Interviewer: An arginine juts from a loop of our target, dynactin subunit 6 from Strongyloidea, and meets glutamates on an 85-residue minibinder.

The target sequence is MAQHPLPEGIEIHPTAIVCREATLEGDIRIGAGTVVHPFAVIKATNAPIIIGENNIIEERSLIENICVSNGCSVGVRCKVHAKETLPERTVIYGQWNERRVASDNPPVPDGQLEVLRRLLPSYHYLQKSRV

The starting binder is NSSEEKLKELFELAKKIIKILKSEGKDEEAEEFRKQFLEFYEAARKETDDPEEIFLELYSHMKTLFRDDPKLYLIILNFMIRVMQ

Computed backbone of the complex, before any changes:
């Protein structure tokens, strides 16, 4: 399959998994172990977005002009936007974008990450072409 | 059209998951899932008439229920990728 080059201003850590169906717009950094599901949208229209380590960004979610720390989960179709950073281990879920702090250790189960790393083909297809 | 079709396909996926659980000797888990899925569906219908929103709510619940089961989670993710492309 043909590779899609990353737009300028987007950096993805080699261990992160970003699906090709995800939309990344603007100046974005994605840290180690973070998984971005298909159809997730990350938009940096005002300032760069830095997404830290071991986060899970789920389908049809929107991250707009807000940074994300470590171990966060943004659930299916949840929308987050603010000028602040989403604190560590924050879980956004449900139709009303409810917030919780994850009590699990680790906050993202190993089994879930194993599945994501094997299933999400954009990990193999979103190779940087900019050398 | 496609949102109503995706919701129908999600019901078929739920039936498939039930069959898989039963084939693994997990009859109690299969019955609990069937009950939960129908409860989530009825709850979602009370909040919205939009088939797309109902689909996303049910899909989200299914992912959560099986987040620690790599085999079933994979089946659920493959489904989503297929129906949303």
């Amino acid at each position: 399959m043909a590779q899609h080059p990353l737009p300028e201003g987007i950096e993805i850590h080699p261990t992160a998994i970003v699906c090709r169906e995800a939309t990344l717009e603007g100046d974005i950094r994605i840290g180690a172990g973070t998984v971005v599901h298909p159809f997730a949208v990350i938009k940096a229209t005002n300032a760069p977005i830095i997404i830290g380590e071991n986060n899970i960004i789920e389908e049809r979610s929107l991250i707009e002009n807000i940074c994300v720390s470590n171990g966060c989960s943004v659930g299916v179709r949840c929308k987050v936007h603010a000028k602040e950073t989403l604190p560590e281990r924050t879980v956004i879920y449900g139709q009303w974008n409810e917030r919780r702090v994850a009590s699990d250790n680790p906050p993202v189960p190993d089994g879930q990450l194993e599945v994501l790393r094997r299933l999400l083909p954009s990990y193999h297809y979103l190779q940087k072409s900019r050398v | 059209n496609s949102s109503e079709e995706k919701l129908k396909e999600l019901f078929e996926l739920a039936k498939k998951i039930i069959k898989i659980l039963k084939s693994e000797g997990k009859d109690e888990e299969a019955e609990e899932f069937r009950k939960q899925f129908l409860e989530f569906y009825e709850a979602a219908r009370k909040e919205t008439d939009d088939p797309e929103e109902i689909f996303l709510e049910l899909y989200s619940h299914m992912k959560t229920l099986f987040r620690d089961d790599p085999k079933l989670y994979l089946i659920i993710l493959n489904f989503m990728i297929r129906v949303m492309q």

How do they fit together?

Designer: All structures and outcomes here come from computation, not experiment. That arginine is the target's Arg77. The binder's third helix lies across it and the target's Glu58, Glu59, Arg60 and Val76, while the fourth reaches Gln112, Val115 and Leu119 on a target helix. Each mutant is built on and compared with the reference, the best design so far.

Interviewer: True or false: Glu53→Arg, Glu57→Lys, Arg67→Ser and Tyr73→His make the binder weaker.

Designer: True, it is predicted to be far weaker, with no reliable binding pose. Both glutamates pair with the target's Arg77 in the reference, so positive replacements may be repelled. The substitutions also put at risk Arg67's salt bridge to target Asp104 and Tyr73's hydrogen bond to target Gln112.

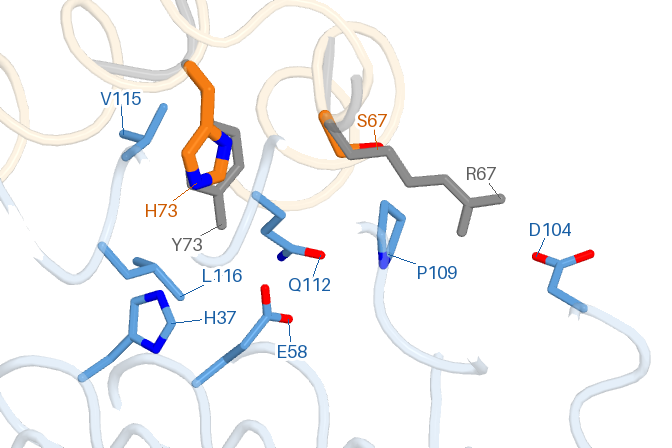
Tyr73→His and Arg67→Ser overlaid on the reference pose near target Asp104 and Gln112, with old side chains gray, new ones orange and target residues blue. Here and below, any dashes link polar atoms that lie close in one sampled model; the text counts only contacts that most of the models share.

Interviewer: Do Asp68→Leu, Tyr73→Asn and Met84→Leu cost us binding?

Designer: Yes, the predicted loss is large, and the complex is uncertain. Asp68 only grazes the target, but Tyr73 rests on target Gln112 and Val115, and Met84 on target Phe39 and Arg60. Shorter side chains may not reach them.

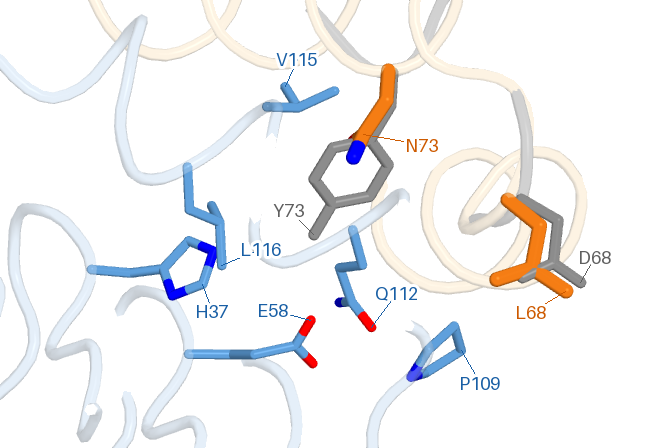
Tyr73→Asn and Asp68→Leu overlaid on the reference pose near target Pro109, Gln112 and Val115.

Interviewer: Determine whether binding rises after Glu53→Pro, Arg67→Glu, Tyr73→Phe and Asn78→Asp.

Designer: No, it falls steeply in the prediction, leaving no trustworthy pose. Proline can disrupt the third helix, Glu67 reverses a charge that faced target Asp104, and Phe73 lacks tyrosine's hydrogen-bonding hydroxyl. Any of these could contribute.

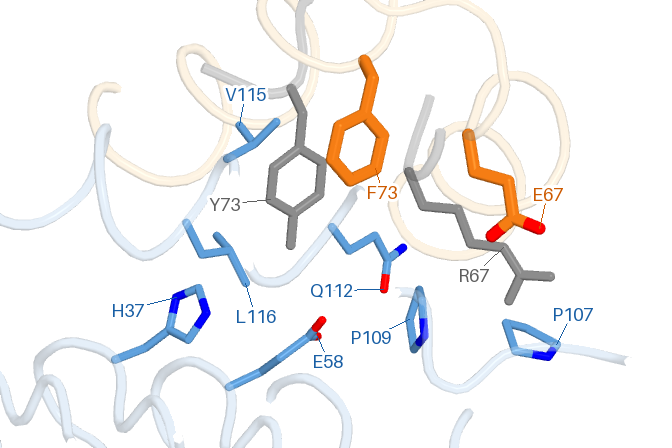
Tyr73→Phe and Arg67→Glu near target Pro109, Gln112 and Val115.

Interviewer: How does the mutant with Glu47→Val, Leu56→Ile, Glu57→Ser and Leu77→Asp fare?

Designer: Far worse, by prediction, with no settled placement. The binder's Leu77 lies against target Leu119, a greasy spot ill suited to a charge, and Ser57 cannot keep the salt bridge to target Arg77.

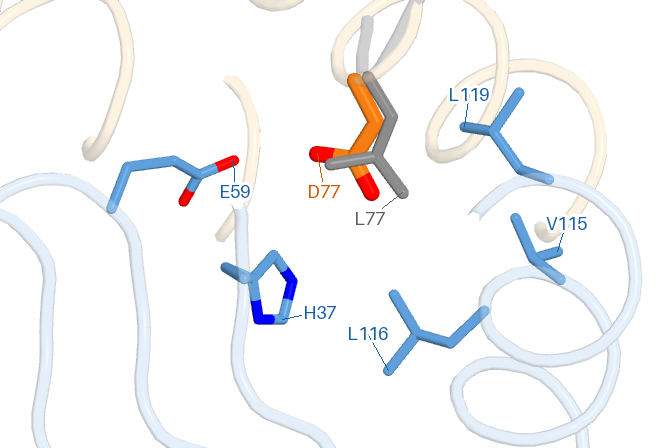
Leu77→Asp overlaid on the reference pose near target Leu116 and Leu119.

Interviewer: True or false: with Glu47→Met, Glu57→Arg and Leu74→Tyr, the binder holds less tightly than the reference.

Designer: True, its predicted hold is looser. Arg57 trades the salt bridge to target Arg77 for a hydrogen bond to target Gln95, perhaps a poor exchange. Tyr74 still covers target Val115 and Leu119, but neighboring Tyr73 loses its hydrogen bond to target Gln112.

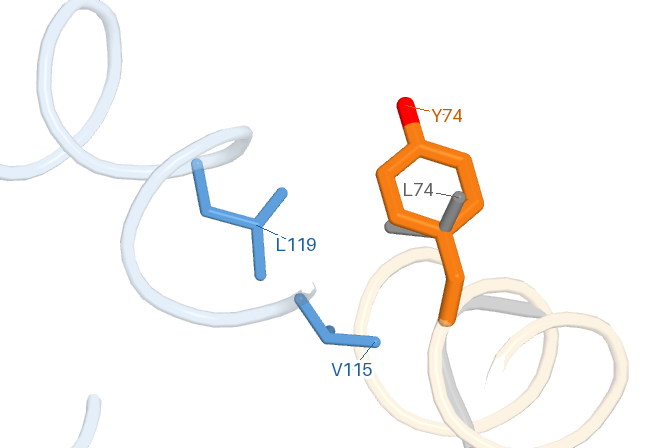
Leu74→Tyr beside target Val115 and Leu119.

Interviewer: How's binding affected by Glu57→Tyr, Leu77→Phe and Gln85→Trp?

Designer: Very negatively in the model, which finds no dependable pose. Another acid facing target Arg77 disappears, and the phenylalanine may be too bulky beside target Leu119.

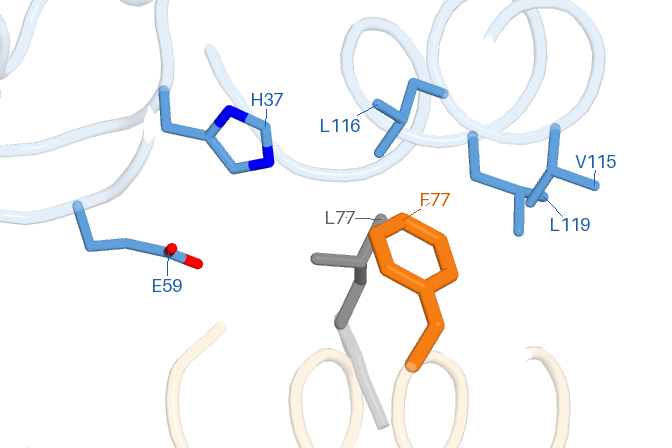
Leu77→Phe near target His37, Leu116 and Leu119.

Interviewer: True or false: Glu47→Ile, Asp68→Ile, Tyr73→Trp and Leu74→Thr weaken binding.

Designer: True, predicted binding is weaker. Yet Ile47 now packs against target Gln95 and Trp96, Trp73 extends to target Leu116, and Arg67 gains a backbone hydrogen bond with target Gln112. Losing Tyr73's hydrogen bond and shrinking Leu74 may outweigh that, but the contacts don't settle it.

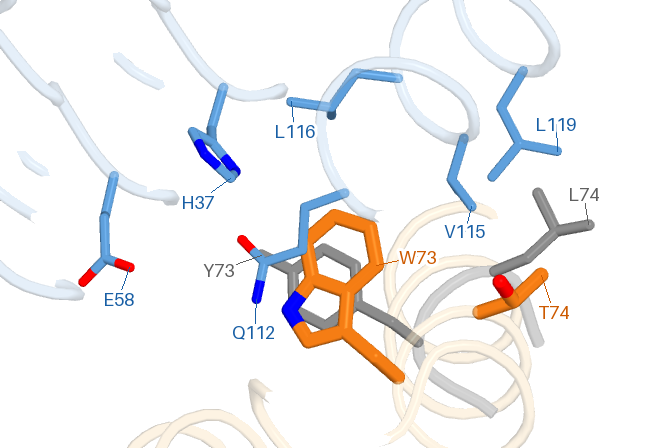
Tyr73→Trp and Leu74→Thr near target Gln112, Val115, Leu116 and Leu119.

Interviewer: Is there a cost to Leu56→Val, Glu57→Val and Asp68→Ala?

Designer: Yes, a heavy predicted one, and no convincing complex forms. Leu56 nestles among the target's Arg60, Val76 and Arg77. Valine is shorter and less comfortable in a helix, and at position 57 it also removes the charge pairing.

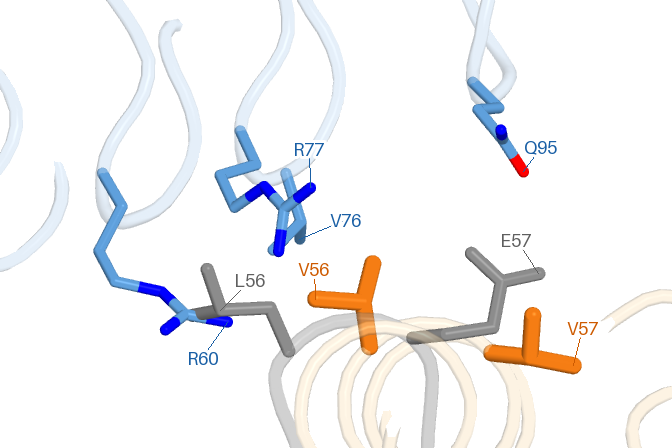
Leu56→Val and Glu57→Val near target Arg60, Val76 and Arg77.

Interviewer: Determine whether Glu53→Gln, Ser60→Glu, Leu74→Gln and Met84→Leu raise binding.

Designer: No, it is expected to drop sharply, and the pose is unresolved. Small Ser60 sits against target Val76, and Leu74 against target Val115 and Leu119. Longer or more polar replacements plausibly suit neither nonpolar patch.

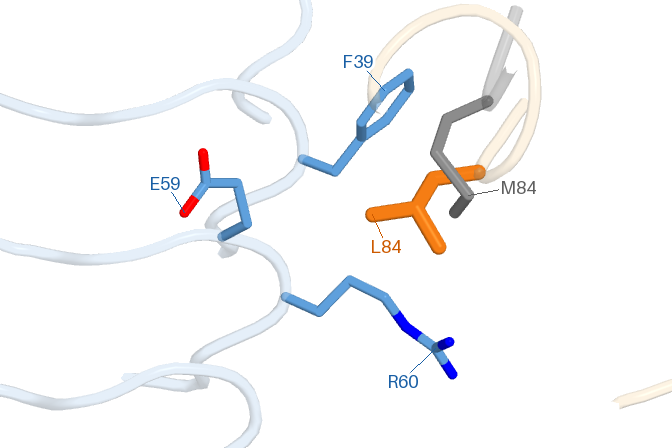
Met84→Leu near target Phe39, Glu59 and Arg60.

Interviewer: Briefly, how does the mutant with Thr64→Glu, Leu77→Val, Asn78→Glu and Ile81→Ser compare?

Designer: It is predicted to fare better and becomes the reference. Thr64 had no stable partner, whereas Glu64 forms a salt bridge with target Arg100. Val77 touches target Leu116 as well as Leu119. Glu78 packs against and hydrogen-bonds to target Tyr123, as the binder's Arg82 now does too. Ser81 gives up isoleucine's contact with target Pro38 but meets target Tyr123 and hydrogen-bonds to His124. Smaller side chains may let the fourth helix settle along the target's helix, though no substitution can be credited alone.

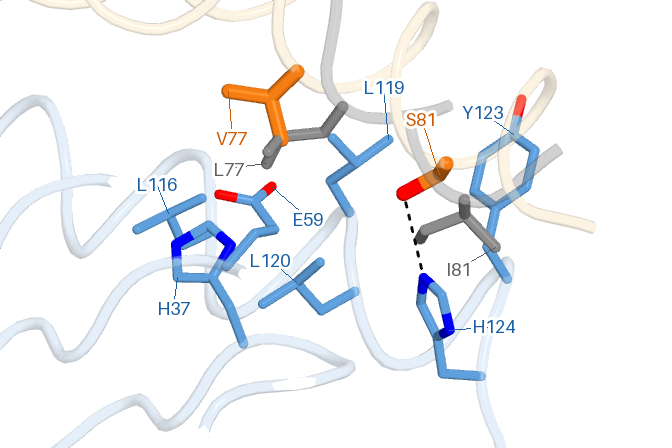
Leu77→Val and Ile81→Ser near target Leu116, Leu119, Tyr123 and His124.

Interviewer: True or false: Glu52→Asp, Lys63→Tyr, Arg67→Lys and Arg82→Glu loosen binding relative to this reference.

Designer: True, predicted binding is much looser, with no credible pose. Lys63 pairs with target Glu58 and Glu59, where a rigid ring may not fit. Glu82 replaces a partner of target Tyr123 and could repel the binder's own Glu78.

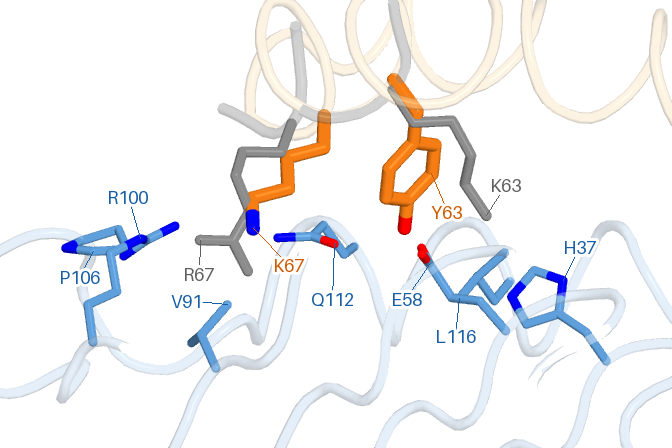
Lys63→Tyr and Arg67→Lys overlaid on the reference pose near target Glu58, Arg100 and Gln112.

Interviewer: What do Glu53→Arg, Glu57→Ile and Tyr59→Thr do to binding?

Designer: They hurt it badly in the prediction, and the binder shifts. Arg53 loses the salt bridges to target Arg60 and Arg77, and Ile57 touches Arg77 without balancing its charge. Thr59 merely brushes target Val76, where tyrosine covered it and hydrogen-bonded to target Glu59.

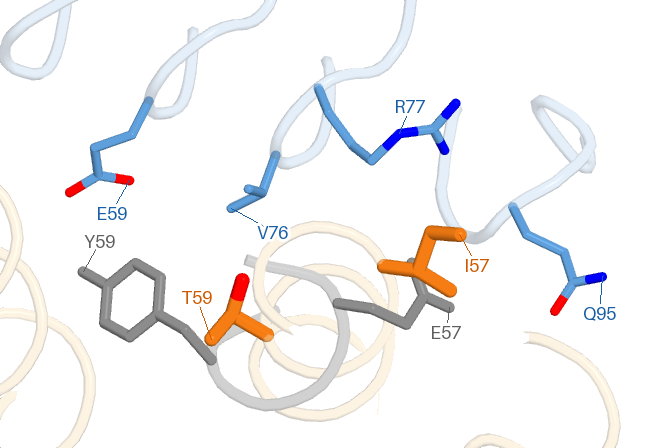
Glu57→Ile and Tyr59→Thr near target Glu59, Val76 and Arg77.

Interviewer: True or false: Glu47→Asp, Asp68→Asn, Glu78→Asp and Met80→Ile give a weaker binder.

Designer: True, it is modelled as weaker. Asp78 keeps the hydrogen bond to target Tyr123 but no longer packs against it, and Ile80 draws back from target Glu59. Ser81 and Arg82 lose their hydrogen bonds to target His124 and Tyr123, suggesting that side-chain reach matters here.

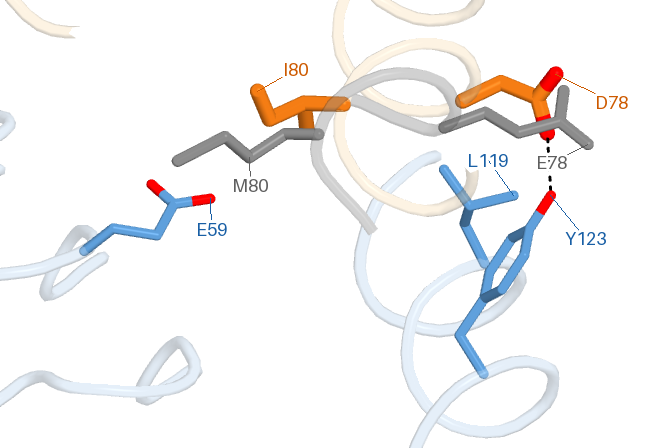
Glu78→Asp and Met80→Ile near target Glu59, Leu119 and Tyr123.

Interviewer: Do we lose anything with Glu53→Ala, Tyr59→Phe, Met80→Phe and Gln85→Leu?

Designer: No, predicted binding roughly holds, and we keep the existing reference. Glu53's salt bridges vanish, as do the hydrogen bonds from Tyr59 to target Glu59 and from Gln85 to target Tyr123's backbone. The pose shifts, Phe80 and Leu85 pack against target Phe39, and Arg67 and Tyr73 engage target Glu58. These gains seem to offset the losses.

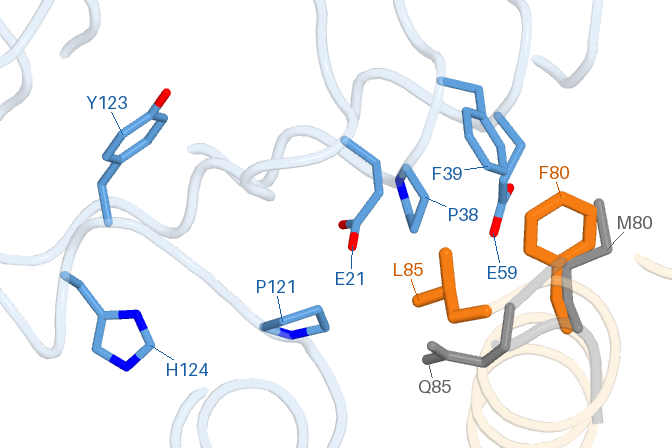
Gln85→Leu and Met80→Phe near target Pro38, Phe39 and Glu59.

Interviewer: Determine whether binding goes up with Glu57→Asp, Lys63→Met and Arg82→Lys.

Designer: Yes, it is predicted to rise, and this mutant becomes the reference. Asp57 keeps the salt bridge to target Arg77. Met63 gives up lysine's salt bridges and packs against target Glu58 and Val76, while Arg67 takes over pairing with Glu58 and Asp68 pairs with target Arg100. Lys82 stays against target Tyr123 without the hydrogen bond. Nonpolar packing with reshuffled charge partners may explain the gain.

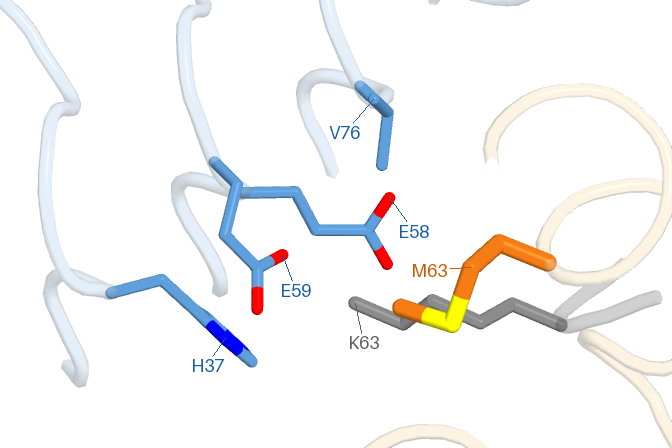
Lys63→Met near target Glu58, Glu59 and Val76.

Interviewer: How do Leu56→Tyr, Leu74→Glu and Met80→Tyr fare?

Designer: Far worse, computationally, despite new contacts. Tyr56 hydrogen-bonds to target Arg60, Glu74 pairs with target Arg118, and Tyr80 reaches target Phe39. But Glu74 puts a charge against target Val115 and Leu119, which is probably costly, and the links from Asp68 to target Arg100 and from Tyr73 to target Glu58 break.

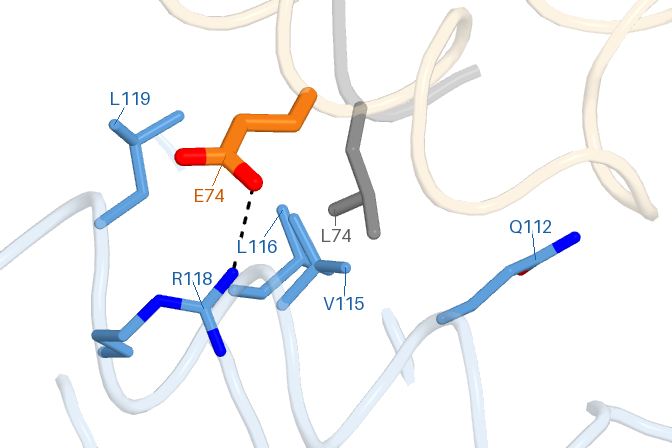
Leu74→Glu near target Val115, Arg118 and Leu119.

Interviewer: True or false: the mutant with Glu53→Ile, Leu56→Phe, Tyr59→Gly and Glu78→Ala binds less tightly.

Designer: True, much less tightly by prediction, with no well-defined pose. Glycine removes the ring covering target Glu59 and Val76 and may loosen the helix, while Ala78 cannot hydrogen-bond to target Tyr123.

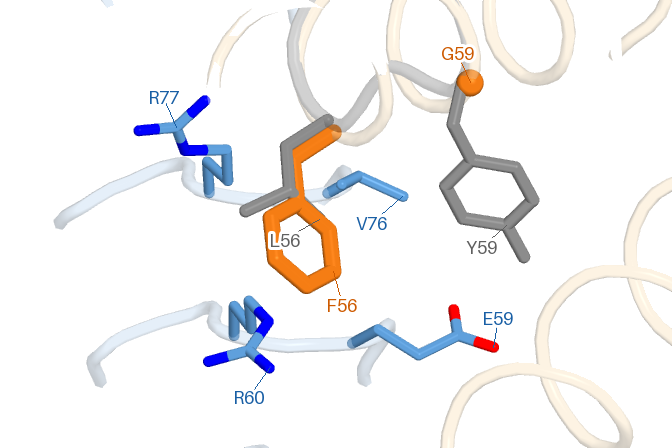
Leu56→Phe and Tyr59→Gly overlaid on the reference pose near target Glu59, Arg60, Val76 and Arg77.

Interviewer: Which design is best overall?

Designer: The one carrying Glu57→Asp, Lys63→Met, Thr64→Glu, Leu77→Val, Asn78→Glu, Ile81→Ser and Arg82→Lys. It is predicted to bind far better than the start, with a confidently modelled interface.

Its sequence is NSSEEKLKELFELAKKIIKILKSEGKDEEAEEFRKQFLEFYEAARKETDDPEEIFLDLYSHMMELFRDDPKLYLIIVEFMSKVMQ

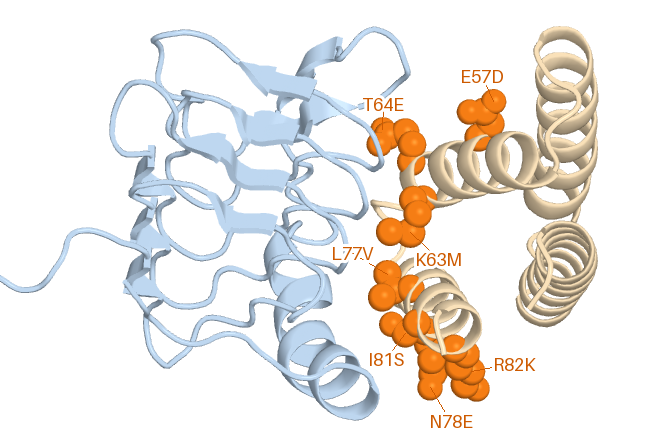
The final complex, with the target pale blue, the binder pale orange and side chains that differ from the start as orange spheres.

Interviewer: What does this target want from a binder?

Designer: The predictions favor acids at binder positions 57, 64 and 68, facing target Arg77 and Arg100, with Arg67 paired to target Glu58. The acid at 53 seems dispensable when other contacts compensate. Around target Val76 and its neighbors, they favor Leu56, an aromatic ring at 59, small Ser60 and flexible, nonpolar Met63.

On the fourth helix, they favor Tyr73 against target Glu58 and Gln112, Leu74 and compact Val77 on the target's Val115, Leu116 and Leu119 patch, and Met84 on target Pro38 and Phe39. Glu78, Ser81 and Lys82 surround target Tyr123, with the first two supplying hydrogen bonds to it and to His124, respectively.

Because substitutions always came in groups, these preferences are inferences. The predictions argue against positive charges facing target Arg77, charges on the leucine-rich patch, proline or glycine in the third helix, and bulk added just to gain contacts.